Researcher: The target is an AAA domain-containing protein from Helicobacter pylori, possibly just one domain of it: MDNKPLAWIDVKESKEKRNADGSYYRESEITAIKECLDLFMKDEPDFTFGVITFFSEQKRLLEQALKGYANLEIGTVDSFQGKEFDVVFLSSVRTRHTEGFGFLKISSCLCVALSRQKRALIVAGDREKFDTPESKDKVSGLFEFLQSCKKEGKIL

The starting design is an 86-residue minibinder: SLLEKLMKLERILEEHPPSREEIIKSLEKLEGKFAEIIDKKIKIAEKKPRPSANIILAAMNDLMDKSDDEEELEKNANIIIEVLEN

Where does it sit?

Modeller: Mainly the binder's fourth helix meets the target. It runs from the target's loop at Asp21 and Gly22, past Arg18, Ser56 and Arg94, to the loop spanning Gly100 to Gly102 and the neighbouring Phe103 and Lys105. The binder's first helix lies against the target's Thr76, Asp78, Gln81, Ile106 and Cys109. All structures and binding effects here are computed, not measured, and may be mistaken.

Researcher: Is the candidate with M7G and N61M predicted to bind the target worse?

Modeller: Yes, worse. The binder's Met7, in the first helix, rests against the target's Asp78 and Gln81. Its Asn61, in the fourth, touches the target's Phe55, Gly102 and Phe103 and hydrogen-bonds to the Phe103 backbone. Glycine has no side chain to pack, and methionine lacks asparagine's amide. Either loss could matter, but the candidate has no reliable placement to inspect.

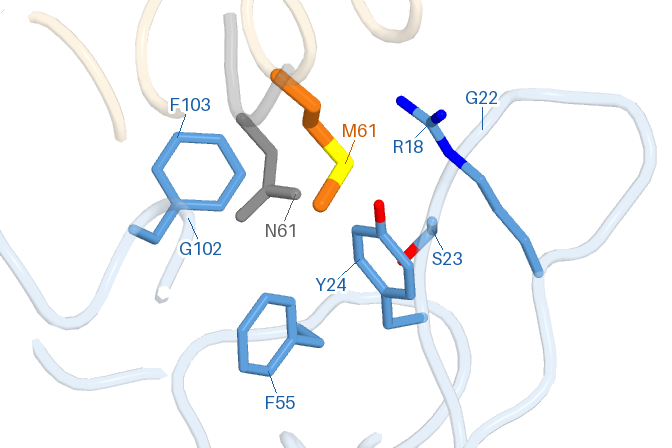
N61M near the target's Phe55, Gly102 and Phe103, with the old side chain gray, the new one orange and target residues blue. Here and below, any dashes link polar atoms that lie close in one sampled model; the text follows the consensus of the predictions, so the two can differ.

Researcher: Are L3K and V83I bad news for predicted binding?

Modeller: No, good news, and this becomes the best design so far. In the first helix, Leu3 touches the target's Cys109. Lys3 keeps that contact, adds the target's Ser108 and hydrogen-bonds to its Gln81, so a long chain with a polar tip seems to suit this spot. The binder's Leu6 and Met64 also gain packing on the target's Phe103, while Leu2 and Asn61 lose some elsewhere. Position 83, in the fifth helix, has no lasting target contact either way, though its contribution can't be excluded.

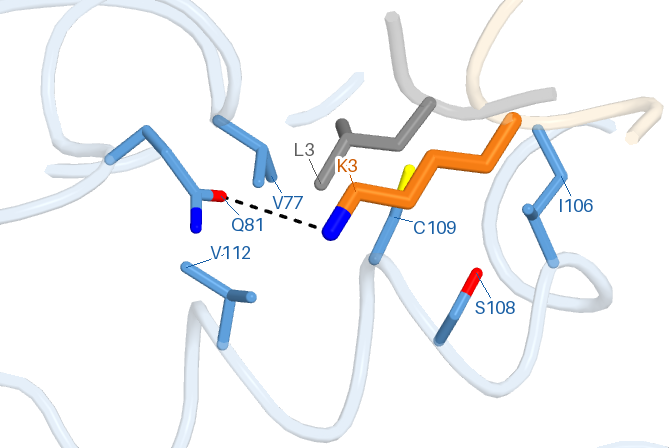
L3K beside the target's Gln81, Ser108 and Cys109.

Researcher: With M7E and D68A, is predicted binding stronger or weaker?

Modeller: Much weaker. Replacing the binder's Met7 with glutamate sets a negative charge against the target's Asp78. In the loop after the fourth helix, Ala68 gives up Asp68's salt bridges to the target's Lys105 and Lys138. The binder shifts, and its Lys3 loses the bond to Gln81. Repulsion and lost charge pairing probably both contribute.

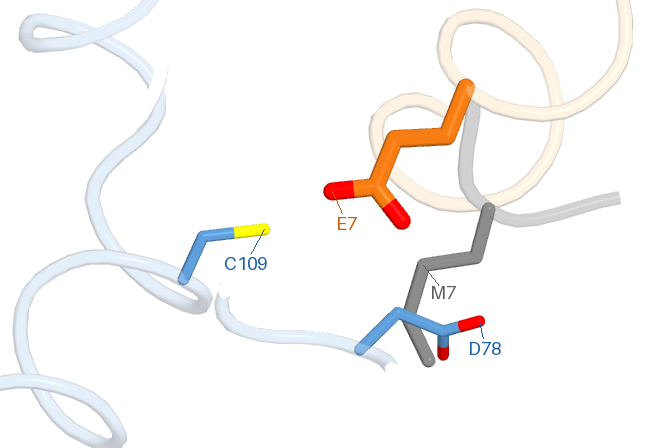
M7E beside the target's Asp78 and Cys109.

Researcher: Should we expect N54H with D65H to bind worse?

Modeller: Yes, far worse, with no dependable bound arrangement. Both sit in the fourth helix. The binder's Asn54 touches the target's Asp21 and hydrogen-bonds to its Ser56. The binder's Asp65 pairs with the target's Arg94, lies against Gly100 and accepts backbone hydrogen bonds from Phe101 and Gly102. A bulkier, mostly neutral histidine is unlikely to replace that carboxylate, though N54H may hurt too.

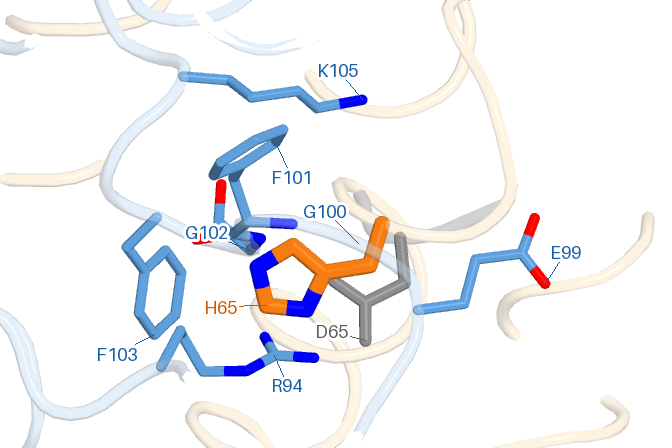
D65H, overlaid on the earlier pose, near the target's Arg94 and Gly100 to Gly102.

Researcher: Do the predictions make R11Y with I55N bad news?

Modeller: Yes, very bad. In the fourth helix, Ile55 packs against the target's Asp21, whereas Asn55 only grazes it. Position 11, in the first helix, holds no consistent target contact before or after. Lost nonpolar packing is a plausible cause, but so small a difference in contacts doesn't fully explain the drop.

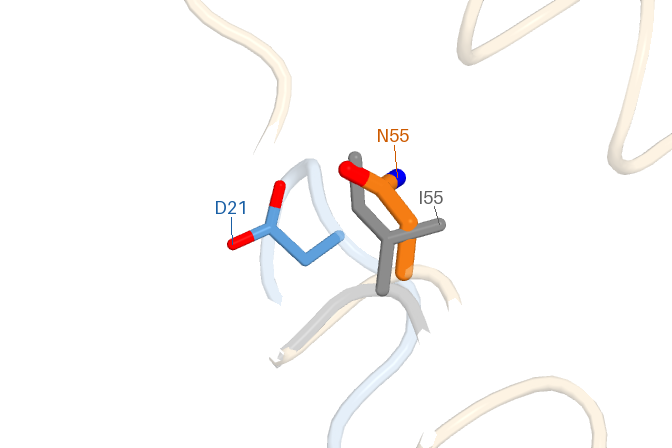
I55N next to the target's Asp21.

Researcher: Which word fits predicted binding for K48N with N54I, stronger or weaker?

Modeller: Weaker, by a wide margin, and the binder's position becomes uncertain. Its Lys48, in the loop before the fourth helix, forms a salt bridge with the target's Asp21, which neutral asparagine cannot do. Isoleucine at 54 cannot reproduce Asn54's hydrogen bond to the target's Ser56. Both changes remove polar partners from the same end of the site.

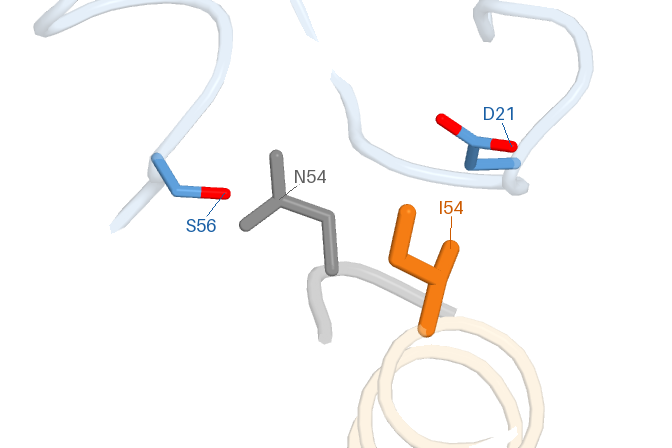
N54I near the target's Asp21 and Ser56.

Researcher: Is the K3Q and D62W candidate expected to bind worse?

Modeller: Yes, far worse. The binder's Asp62, in the fourth helix, pairs with the target's Arg18, and tryptophan swaps that charge for a large ring. Glutamine at 3 can still hydrogen-bond, but is shorter than lysine and neutral. With no trustworthy complex, it is unclear whether it still reaches the target's Gln81, or which change costs more.

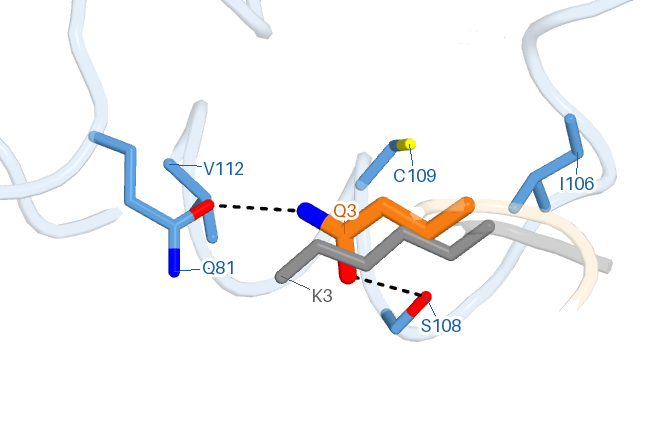
K3Q near the target's Gln81, Ser108 and Cys109.

Researcher: Are K3E, R11K and D65R together bad news for modelled binding?

Modeller: Yes, very bad, and no clear binding position emerges. R11K is conservative, but the other changes reverse charges. The binder's Glu3 loses the amine that bonds to the target's Gln81. Its Arg65 would bring positive charge to the target's Arg94 and to backbone groups that favor an acceptor, a likely mismatch.

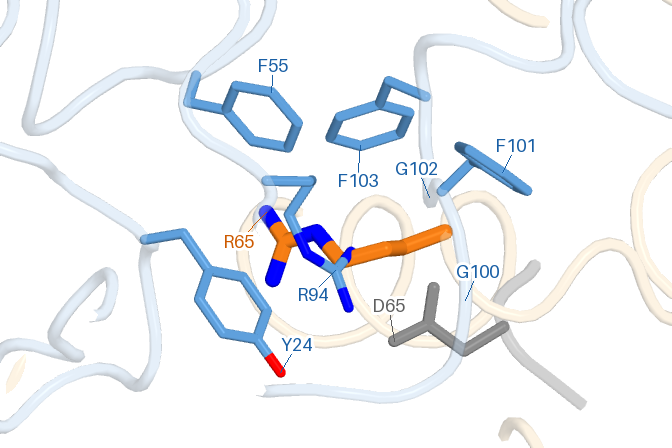
D65R, overlaid on the earlier pose, near the target's Arg94, Phe101 and Gly102.

Researcher: Stronger or weaker in the predictions: L57S with D65S?

Modeller: Much weaker, without a settled placement. The binder's Leu57, in the fourth helix, only brushes the target's Phe103, so serine has little direct contact to lose there, though it favors helices less. Ser65 is small and polar but cannot form a salt bridge with the target's Arg94. That suggests polarity alone is not enough at 65.

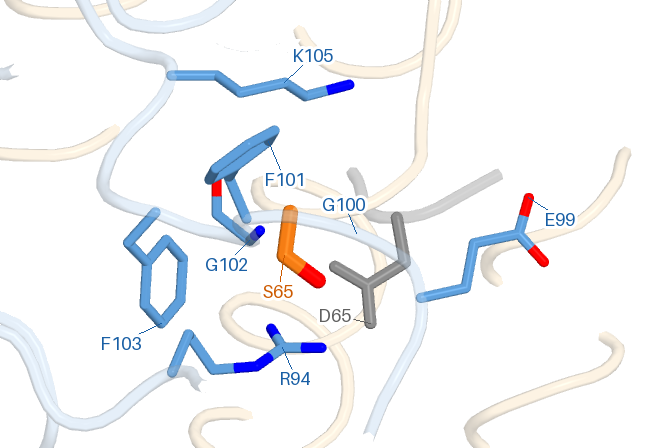
D65S, overlaid on the earlier pose, near the target's Arg94 and Gly100 to Gly102.

Researcher: Is L57R with D62Y predicted to bind worse?

Modeller: Yes, far worse, and its pose is unreliable. Arginine puts a large charged group where the binder's Leu57 skims the target's Phe103. Tyrosine at 62, like tryptophan earlier, removes the acid that pairs with the target's Arg18. That shared loss points toward Asp62, although neither candidate changes it alone.

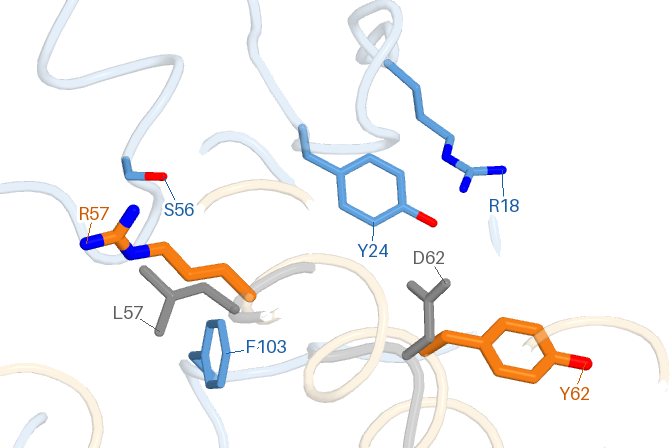
L57R and D62Y with the target's Arg18, Tyr24, Ser56 and Phe103.

Researcher: Is K48V with D65E bad news for expected binding?

Modeller: Yes, very bad. The binder's Val48 loses the salt bridge to the target's Asp21 and hardly reaches that loop. Glu65 keeps the bridge to the target's Arg94 but loses the backbone hydrogen bonds to Phe101 and Gly102. The binder's Met64 also stops packing on the target's Gly102 and Lys105. Glutamate's extra carbon seems to spoil the fit, so length may matter as well as charge.

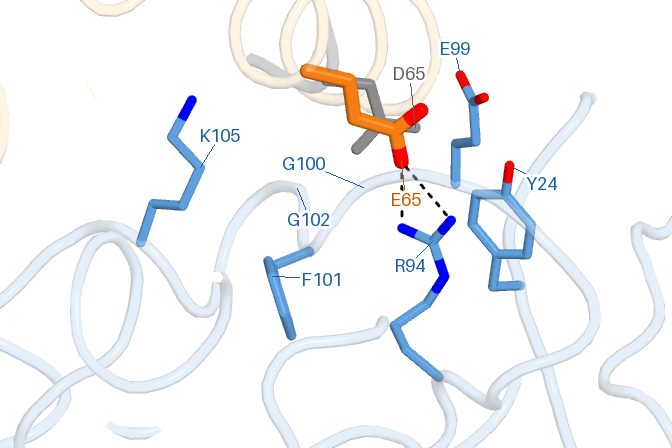
D65E beside the target's Arg94 and Gly100 to Gly102.

Researcher: For E4L with L6F, is modelled binding stronger or weaker?

Modeller: Stronger, making this the best design so far. Both are in the first helix. Phe6 lies against the target's Phe103 and Ile106, as Leu6 does, and its broader ring may cover that hydrophobic patch better. The binder's Leu2 regains contact with Ile106, while its Met64 loses packing on the target's Lys105. Position 4 stays out of regular contact, but E4L could help indirectly.

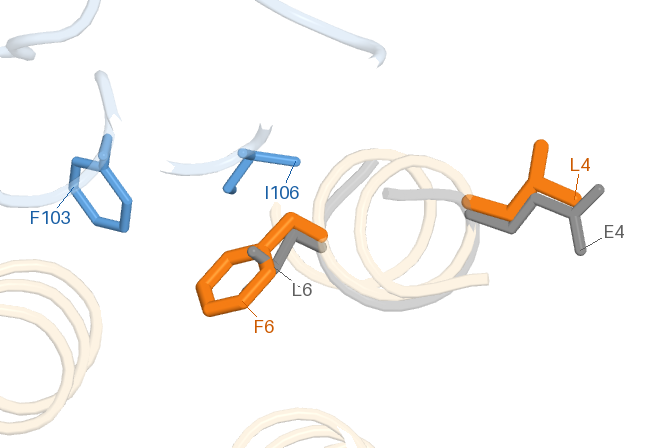
L6F and E4L with the target's Phe103 and Ile106.

Researcher: Is the candidate with K41F, P49E and A58S expected to bind worse?

Modeller: Yes, far worse, with no convincing pose. Phenylalanine at 41, in the third helix, removes a positive charge near the target's Arg18. Serine adds a hydroxyl where Ala58, in the fourth helix, meets the target's Gly22. The binder's Pro49 makes no stable target contact, but replacing it could loosen the loop carrying Lys48. The contacts alone don't explain the result.

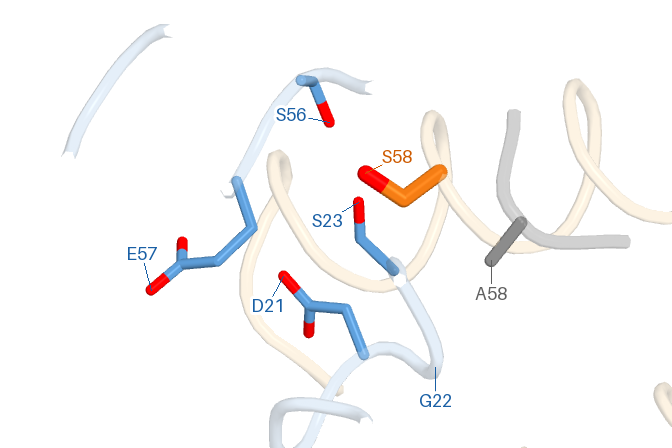
A58S, overlaid on the earlier pose, near the target's Asp21, Gly22 and Ser23.

Researcher: Are K41F, L57K and A58S bad news in the predictions?

Modeller: No, good news, and this is now the best design so far. The binder's Ser58 stays against the target's Gly22 and adds hydrogen bonds to the backbone of Asp21, Gly22 and Ser23. Its Lys57 bonds to the target's Ser56, and its Phe41 only lightly touches Arg18 and the Asp21 loop, presumably easing repulsion. The previous candidate shares K41F and A58S, so the difference lies in keeping Pro49, adding Lys57, or both.

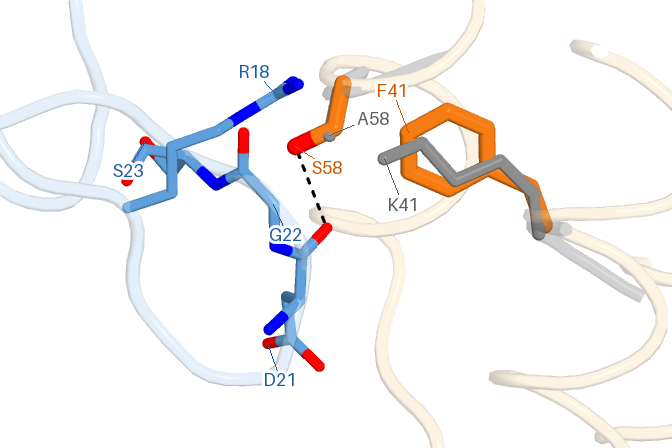
A58S and K41F with the target's Arg18, Asp21, Gly22 and Ser23.

Researcher: Does K48R with N61D come out stronger or weaker in predicted binding?

Modeller: Much weaker, although most contacts survive. The binder's Arg48 still pairs with the target's Asp21. Its Asp61 keeps Asn61's contacts with the target's Gly102 and Phe103, including the backbone bond, and adds Phe55. The binder's Ser58 does lose its bond to Gly22. Burying a charge among aromatic rings may be costly, but the contacts leave the size of the drop unexplained.

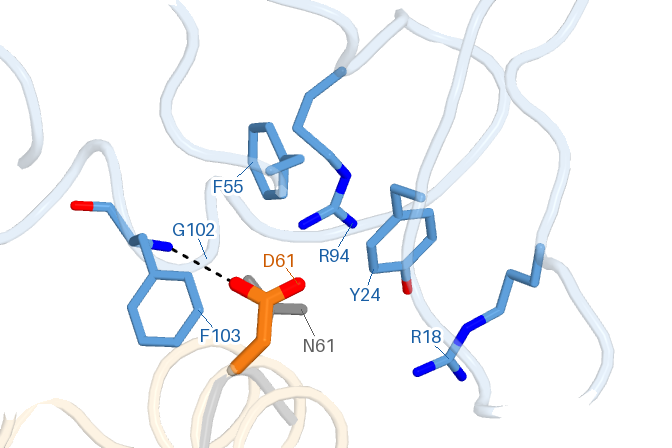
N61D among the target's Phe55, Gly102 and Phe103.

Researcher: Is N54F with K57W and N61M predicted to bind worse?

Modeller: Yes, far worse, with no well-defined complex. All replace polar side chains on the fourth helix with largely nonpolar ones. The binder's Asn54 and Lys57 both hydrogen-bond to the target's Ser56, and its Asn61 to the Phe103 backbone. Added bulk apparently cannot substitute for those bonds.

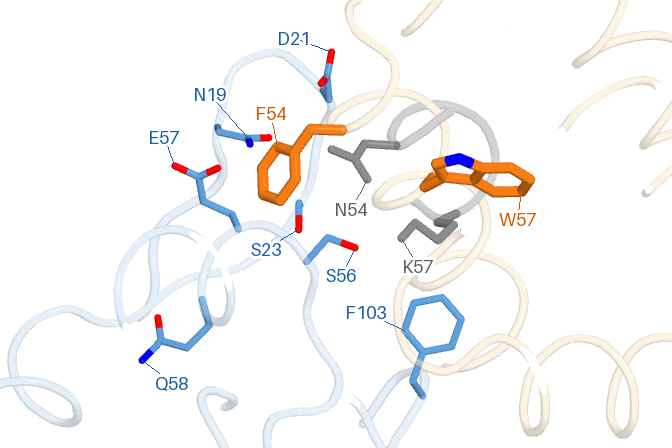
N54F and K57W, overlaid on the earlier pose, near the target's Asp21, Ser56 and Phe103.

Researcher: Is E10M with K48R bad news for computed binding?

Modeller: Yes, very bad, and the placement is again doubtful. In the first helix, methionine cannot replace Glu10's hydrogen bond to the target's Thr76. Arg48 can pair with the target's Asp21, as seen earlier, yet both candidates carrying it fare badly, so either change could be responsible.

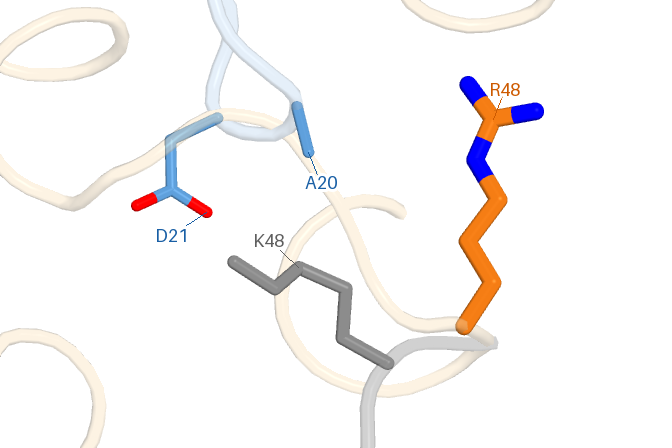
K48R, overlaid on the earlier pose, near the target's Ala20 and Asp21.

Researcher: Which design is best overall?

Modeller: The one carrying L3K, V83I, E4L, L6F, K41F, L57K and A58S. It is predicted to bind far better than the start, with a confidently modelled interface. Its sequence is: SLKLKFMKLERILEEHPPSREEIIKSLEKLEGKFAEIIDKFIKIAEKKPRPSANIIKSAMNDLMDKSDDEEELEKNANIIIEILEN

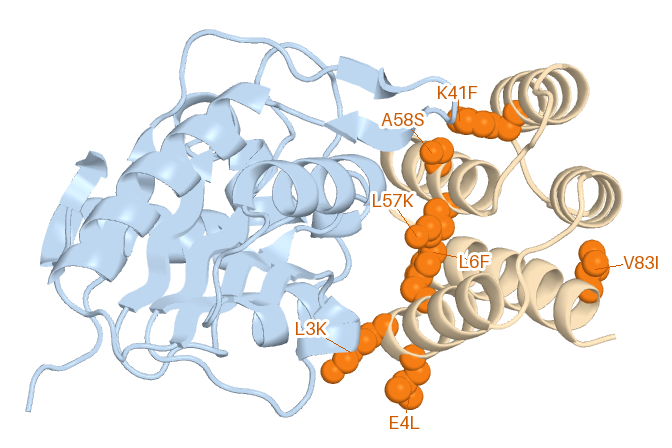
The final complex, with the target pale blue, the binder pale orange and side chains that differ from the start as orange spheres.

Researcher: What does this target want from a binder?

Modeller: The predictions favor a fourth helix that supplies well-fitted polar groups, though every candidate combines changes, so individual roles are inferred. They favor Asp65 for the target's Arg94 and adjacent loop backbone, Asp62 for Arg18, neutral Asn61 for the Phe103 backbone, Asn54 and Lys57 for Ser56, and a small hydroxyl at 58 for the backbone around Gly22. On either side, the binder's Lys48 pairs with the target's Asp21, and its Asp68 with Lys105 and Lys138.

For packing, they favor the binder's Phe6, Met60 and Met64 around the target's Phe103, Ile55 against Asp21, Met7 against Asp78 and Gln81, and Lys3 along Ser108 and Cys109. The binder's Glu10 bonds to the target's Thr76, and in the final model its Arg11 pairs with Asp78.

They argue against an acid at binder position 7 or 61, aromatic rings at 54 or 62, and probably losing Pro49. Even charge-preserving swaps deserve caution, since every candidate that replaces Lys48 or Asp65 is predicted to bind far worse.